Q: What surface does this nanobody cover on its target, a BamD-like domain-containing outer membrane lipoprotein from unclassified Candidatus Omnitrophota?

Target sequence: MRMRVWIILTGWLLFVPASGYAGEVDALYAKALQAARAGRVDFVFMYCNQIDREYPRSRYREQVLFAKGEYFYELPAHALAKEAFEKVLEEYPQSPAKLFVLSYLHKIAEAEGKAESIERFRKEILTLRQVGLVFKETKEYNYSSPFYRSYRAVFYIDKVEFYRGGELFAAVSQ

Starting nanobody: EVQLVESGGGVVQPGGSLRLSCVASRIQFNGLGTAWYRQTPGNQRDWLATIFVNDPPFYADSVKGRFTVSRDNAKNTVYLQMNSLRPEDTALYYCRDGDRDYWGQGTLVTVSS

The two are predicted to dock like this:
Amino acid sequence: MRMRVWIILTGWLLFVPASGYAGEVDALYAKALQAARAGRVDFVFMYCNQIDREYPRSRYREQVLFAKGEYFYELPAHALAKEAFEKVLEEYPQSPAKLFVLSYLHKIAEAEGKAESIERFRKEILTLRQVGLVFKETKEYNYSSPFYRSYRAVFYIDKVEFYRGGELFAAVSQ
Amino acid sequence: EVQLVESGGGVVQPGGSLRLSCVASRIQFNGLGTAWYRQTPGNQRDWLATIFVNDPPFYADSVKGRFTVSRDNAKNTVYLQMNSLRPEDTALYYCRDGDRDYWGQGTLVTVSS
Repeated sequence: MRMRVWIILTGWLLFVPASGYAGEVDALYAKALQAARAGRVDFVFMYCNQIDREYPRSRYREQVLFAKGEYFYELPAHALAKEAFEKVLEEYPQSPAKLFVLSYLHKIAEAEGKAESIERFRKEILTLRQVGLVFKETKEYNYSSPFYRSYRAVFYIDKVEFYRGGELFAAVSQ
Repeated sequence: EVQLVESGGGVVQPGGSLRLSCVASRIQFNGLGTAWYRQTPGNQRDWLATIFVNDPPFYADSVKGRFTVSRDNAKNTVYLQMNSLRPEDTALYYCRDGDRDYWGQGTLVTVSS
């Protein structure tokens, strides 16, 4: 079918997708989404890494960096996960994923036994809780990454709990 | 049934080298996240390196510069070249196919000081 289509549609053989650079990155992102639906975890990463390498200024950069962080964490490749997550915080300080990036960085700090980092991320999370709880006793935040997981955070007066796909992933207390 | 078989482990002195092999049966390594791990008794498996079909390999900081992962598609084999070996590299070494979560049985590397 594909080969015979461009003989019939000479414009198809000569038709490089009209959307040059933008069309190429959109196609890679679509392939990553398709791989995610098929449960092809390594293919998702491969397409995301290609977007990051070849199209570092694409409109998908935030989602790609977060996805790379998610992938590296599960290996686990904590140094690489930390690098990706830190770029999310640096480049996208208003990211809807920020709270969940902090939860990952806190978990990495715990696994590495780095007490100063553990305390820093705990305080940062609890500061966000205090701002988020103005005149409330609880609050909930949700985030769905494009490829891998859904996330939920619950603010309480004395703690924050983080969930990945319904399972408790992390918690910080005053 | 898919099987991954590691080989090439042995006893080596500090500073020495070994090359580990991972051979797959009933699947082709198509570069979809073949990885090397190691494990010491009582500990979780540590990720070491991953090789993909279209990207340079990724390495853990603890082995970067000392270990190199490569593949030979004709032999359906992934390799881990380990140089400048240290006593802390003593472990059982595994390969893994990430998308299908297949693991080998492991090959023992002992670096005696």

A: It covers a largely helical patch where the target's Phe43, Phe45, Tyr71, Phe72, Leu75 and Leu80 offer hydrophobic surface, alongside charged Arg40, Asp42 and Arg53. Numbering is sequential along each chain, with no antibody scheme. The structures are models, so every effect on binding is computed rather than measured.

Q: What does mutating the binder's Asp55 to Leu, in CDR2, do?

A: It scores below the starting design. Asp55 forms a salt bridge with the target's Arg53, which leucine cannot make. The variant has no reliable pose, so the cause is uncertain.

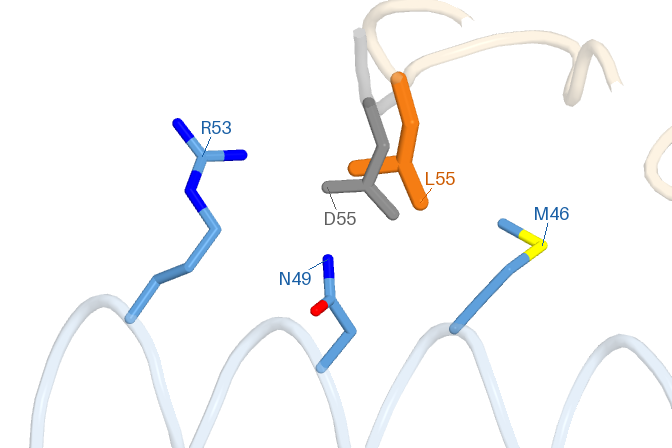
Asp55 to Leu near the target's Met46, Asn49 and Arg53, with the old side chain gray, the new one orange and target residues blue. Here and below, any dashes link polar atoms that lie close in one sampled model; the description keeps to bonds found in a majority of the models.

Q: And Asp99 to Gln, in CDR3?

A: Computed binding goes down. Asp99 pairs with the target's Arg40 and hydrogen-bonds to the backbone of Val41 and Asp42, though it lies near Asp42's like charge. Neutral glutamine gives up both the attraction and the repulsion, and this variant cannot be placed with confidence.

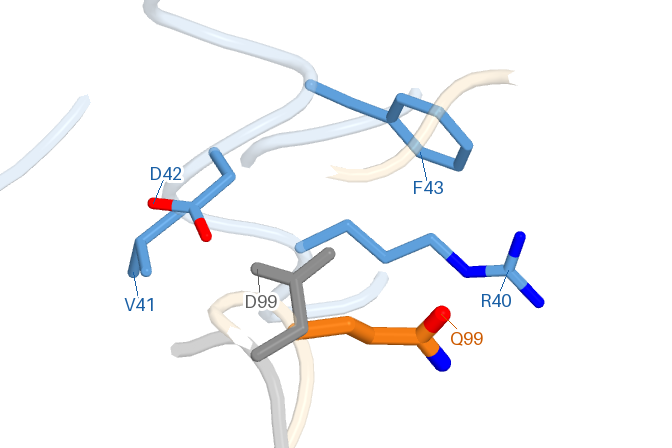
Asp99 to Gln beside the target's Arg40, Val41, Asp42 and Phe43.

Q: How does Asn54 to Val, in CDR2, fare?

A: The calculation disfavors it. Asn54 only grazes the target's Arg53, and the valine variant has no dependable pose, so contacts do not explain the drop.

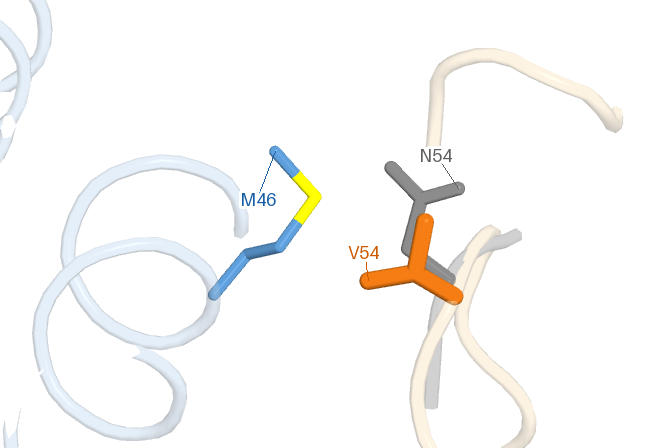
Asn54 to Val near the target's Met46.

Q: What about Asn54 to Gly?

A: It also scores below the start, with an uncertain pose. Both a branched hydrophobic side chain and no side chain do worse, so a polar group here may help the loop, although that is an inference.

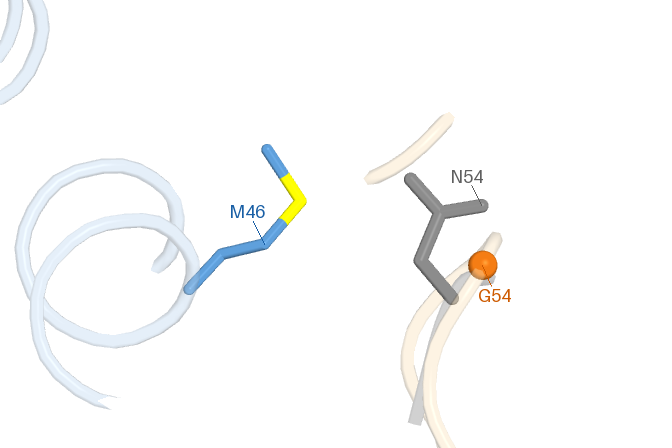
Asn54 to Gly near the target's Met46.

Q: What happens with Asp55 to Ile?

A: Computed binding is about level, and the start remains the running best. The salt bridge gives way to light contact with the target's Phe45, Asn49 and Arg53, while the binder's Gly33 gains a backbone hydrogen bond to Asp42. The bridge therefore seems dispensable, and its loss alone cannot explain the leucine result.

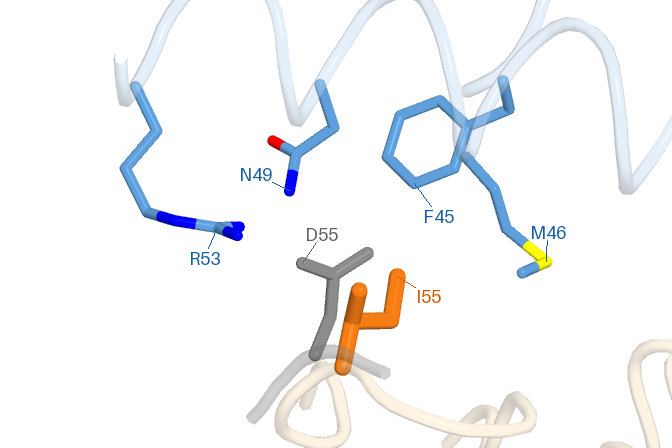
Asp55 to Ile with the target's Phe45, Met46, Asn49 and Arg53.

Q: How about Phe58 to Trp, in CDR2?

A: This is disfavored by the calculation. Phe58 rests against the target's Phe45, Phe72 and Leu80, a hydrophobic cluster well suited to a phenyl ring. Tryptophan may be too bulky, though no trustworthy pose is available to show it.

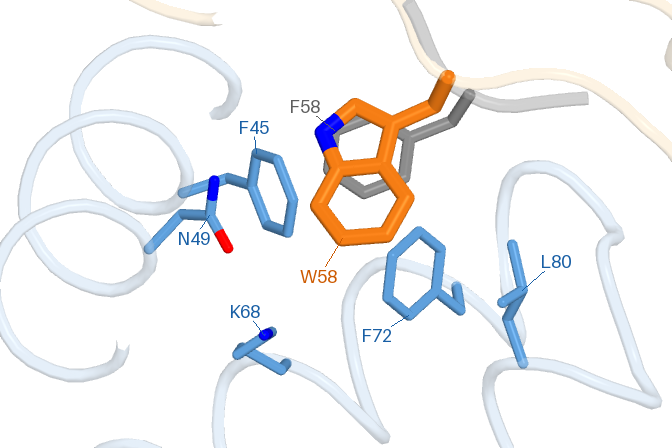
Phe58 to Trp among the target's Phe45, Asn49, Lys68, Phe72 and Leu80.

Q: And Phe58 to Met?

A: Computed binding goes down, and the pose is again unresolved. Methionine is hydrophobic but flexible and lacks a flat ring, which suggests that the cluster selects for shape as well as hydrophobicity.

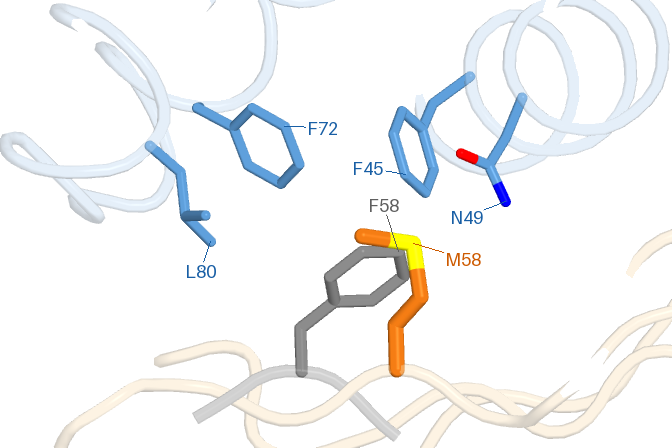
Phe58 to Met among the target's Phe45, Asn49, Phe72 and Leu80.

Q: What do Asn54 to Asp and Pro56 to Ile do together in CDR2?

A: The pair scores above the start and becomes the running best. Asp54 now lies against the target's Met46, and Ile56 meets Arg53, where proline had no lasting contact. The binder's Val53 also reaches Met46, while Asp55 loses its salt bridge and Trp47 leaves the target's Pro76. The added packing may outweigh those losses, but neither mutation can be credited alone.

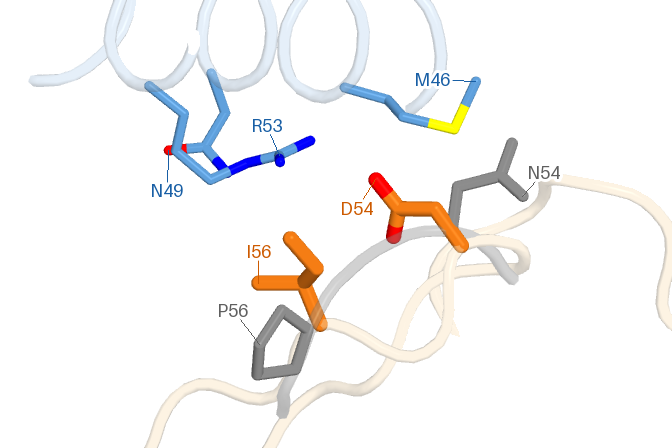
Asn54 to Asp and Pro56 to Ile with the target's Met46, Asn49 and Arg53.

Q: On that design, what does Ile56 to Leu do?

A: Computed binding goes down sharply. The contact between Ile56 and the target's Arg53 gives way to an uncertain pose. The two side chains are the same size, so isoleucine's branch next to the backbone may matter for packing or loop shape.

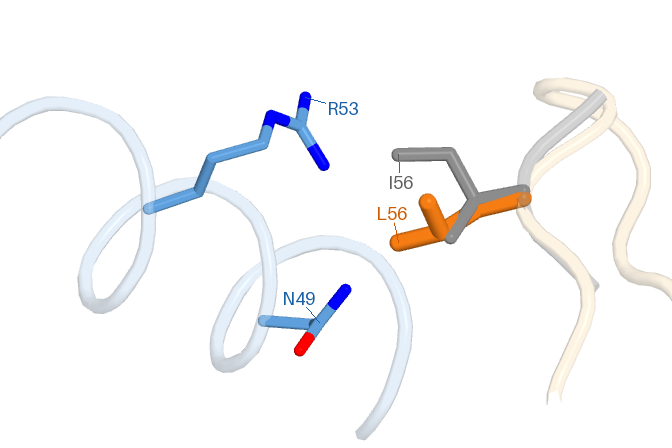
Ile56 to Leu near the target's Asn49 and Arg53.

Q: What about the binder's Val53 to Pro, in CDR2?

A: The calculation favors it, and it joins the running best. Valine touched the target's Met46, whereas proline contacts both Met46 and Phe43. Its nonpolar ring suits those neighbors and may also stiffen the loop.

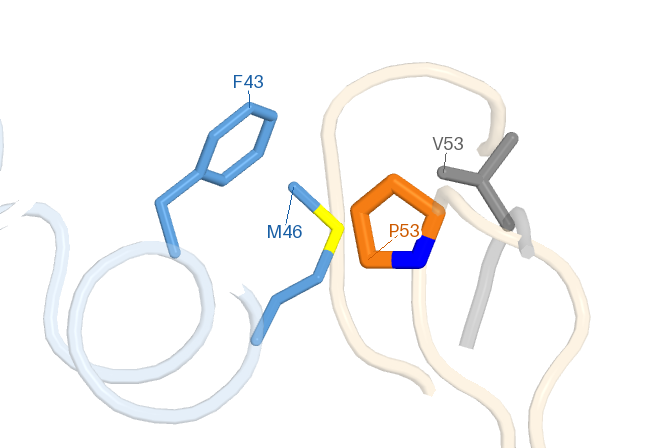
Val53 to Pro against the target's Phe43 and Met46.

Q: How do Phe58 to Leu and Tyr59 to Asp fare as a CDR2 pair?

A: They score far below the running best, with no reliable pose. In the running best, Phe58 contacts the target's Phe45, Asn49, Phe72 and Leu80, while Tyr59 just brushes Leu80. Losing the phenyl ring or adding charge near a hydrophobic patch could each hurt, and this trial cannot separate them.

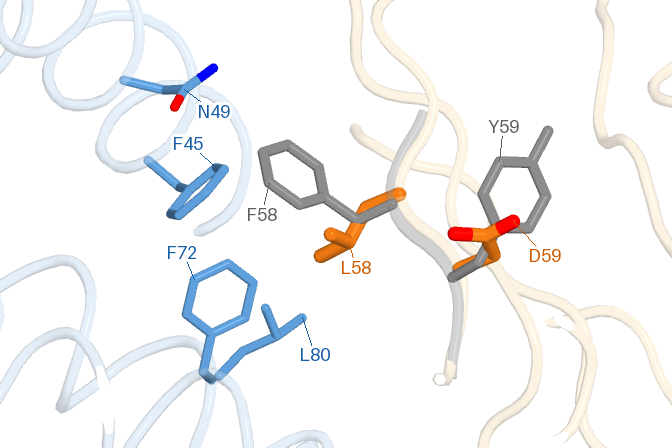
Phe58 to Leu and Tyr59 to Asp, overlaid on the earlier design's pose, with the target's Phe45, Asn49, Phe72 and Leu80.

Q: And Phe52 to Tyr, also in CDR2?

A: The calculation strongly disfavors it. Phe52 sits against the target's Asp42, Phe45 and Tyr71. Tyrosine adds only a hydroxyl, which may lack room or a hydrogen-bond partner there, but the variant's pose is too uncertain to tell.

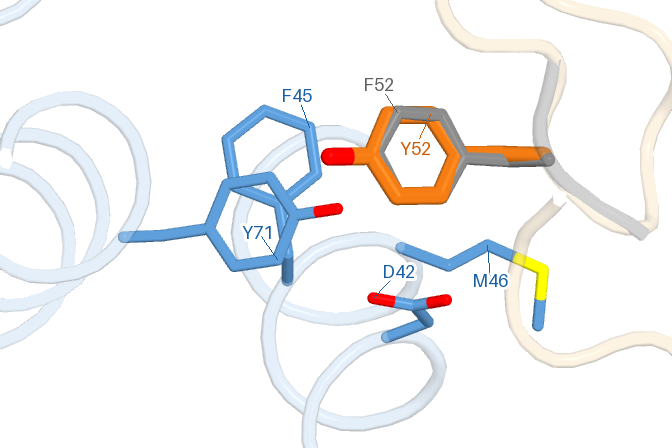
Phe52 to Tyr, overlaid on the earlier design's pose, with the target's Asp42, Phe45, Met46 and Tyr71.

Q: What does Asp99 to Gln do on the current running best?

A: Here computed binding goes up, and the mutation is carried forward. Gln99 loses the salt bridge but still lies against the target's Arg40. It keeps hydrogen bonds involving Val41 and Asp42, adds one to the Gly39 backbone, and removes the like charge beside Asp42. The same mutation scored below the starting design, so its value seems to depend on the reworked CDR2.

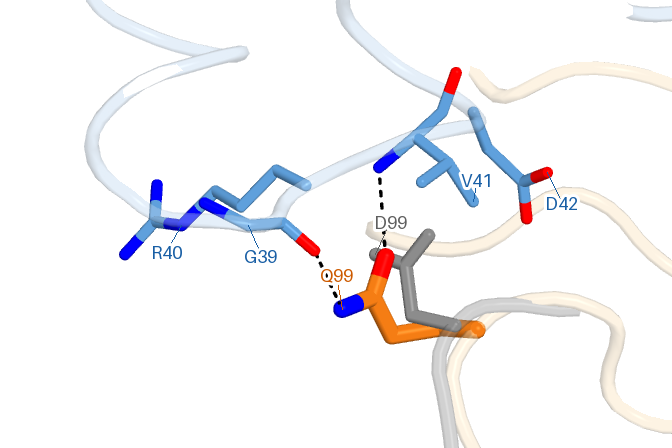
Asp99 to Gln with the target's Gly39, Arg40, Val41 and Asp42.

Q: What about Asp54 to Tyr together with Phe58 to Tyr?

A: The pair scores far below the running best. By now Asp54 both touches the target's Met46 and forms a salt bridge with Arg53. Tyrosine at 54 cannot make that bridge, and tyrosine at 58 would bring a hydroxyl to the hydrophobic cluster. With no credible pose, either or both could be responsible.

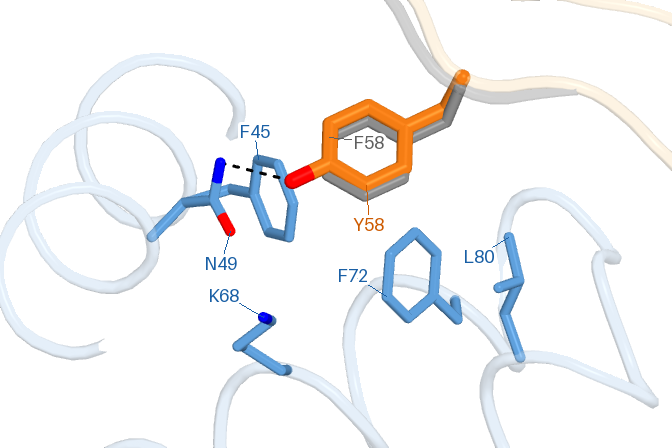
Phe58 to Tyr among the target's Phe45, Asn49, Lys68, Phe72 and Leu80.

Q: How does Gly98 to Thr, in CDR3, fare?

A: It is favored by the calculation and enters the running best. Glycine only skimmed the target's Val41 and Asp42, while threonine hydrogen-bonds to Asp42 and Tyr71. Its hydroxyl can both donate and accept, which probably suits this polar spot.

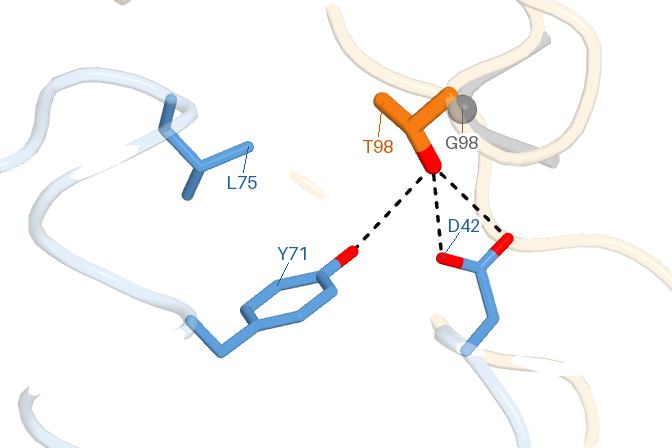
Gly98 to Thr with the target's Asp42, Tyr71 and Leu75.

Q: And Gly31 to Leu, in CDR1?

A: Computed binding is essentially unchanged, so glycine stays. Its backbone hydrogen bond to the target's Arg40 disappears and leucine finds no steady partner, which suggests that the bond contributes little.

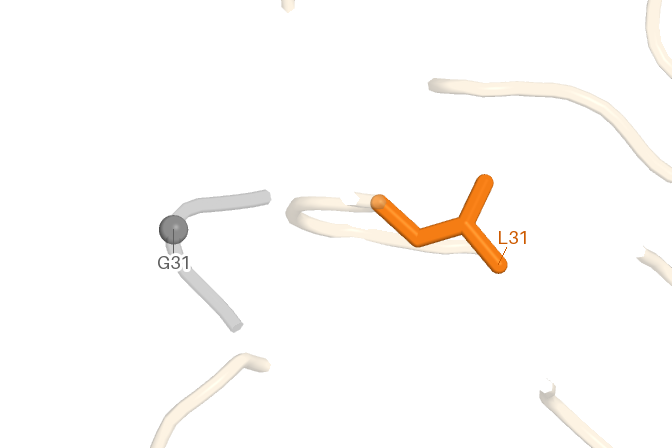
Gly31 to Leu, with the old binder overlaid on the new pose and no target residue close enough to draw.

Q: What about Gly31 to Glu?

A: It scores about even with the running best and is not kept. The backbone hydrogen bond to the target's Arg40 persists, but the new carboxylate forms no salt bridge.

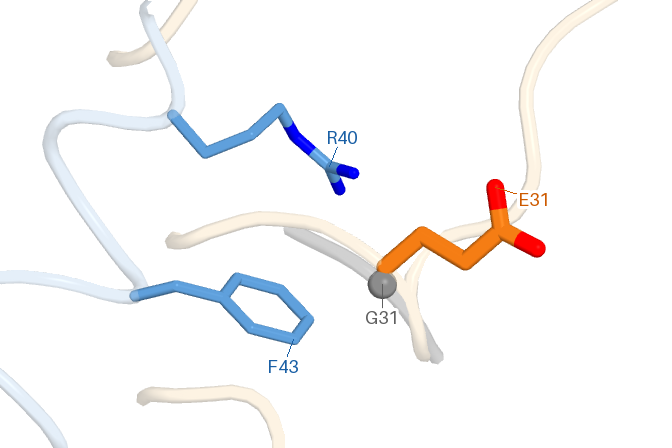
Gly31 to Glu near the target's Arg40 and Phe43.

Q: Which design is best overall?

A: It combines Val53 to Pro, Asn54 to Asp, Pro56 to Ile, Gly98 to Thr and Asp99 to Gln. It scores far above the start, with a confidently predicted interface.

Final nanobody: EVQLVESGGGVVQPGGSLRLSCVASRIQFNGLGTAWYRQTPGNQRDWLATIFPDDIPFYADSVKGRFTVSRDNAKNTVYLQMNSLRPEDTALYYCRDTQRDYWGQGTLVTVSS

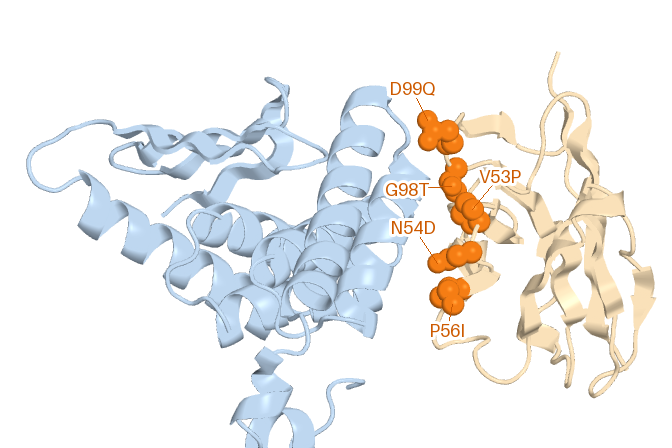
The whole final complex, with the target pale blue, the binder pale orange and side chains that differ from the start as orange spheres.

Q: What does this target want from a binder?

A: The predictions favor phenylalanine at binder positions 52 and 58, flanking the target's Phe45. The framework's Tyr37 and Trp47, which were never varied, cover the target's Leu75. In CDR2, the favored set is Pro53 against Phe43 and Met46, Asp54 pairing with Arg53, and Ile56, although Ile56 has no steady contact in the final model. With that loop in place, the calculation favors neutral hydrogen-bonding side chains in CDR3: Thr98 for the target's Asp42 and Tyr71, and Gln99 for the backbone of Gly39 and Val41.

Position 31 appears tolerant. The predictions argue against tyrosine at 52, tryptophan or methionine at 58, valine or glycine at 54, and leucine at 55 or 56. Even a one-atom addition can be costly in these models, and a mutation disfavored in one background can be favored in another.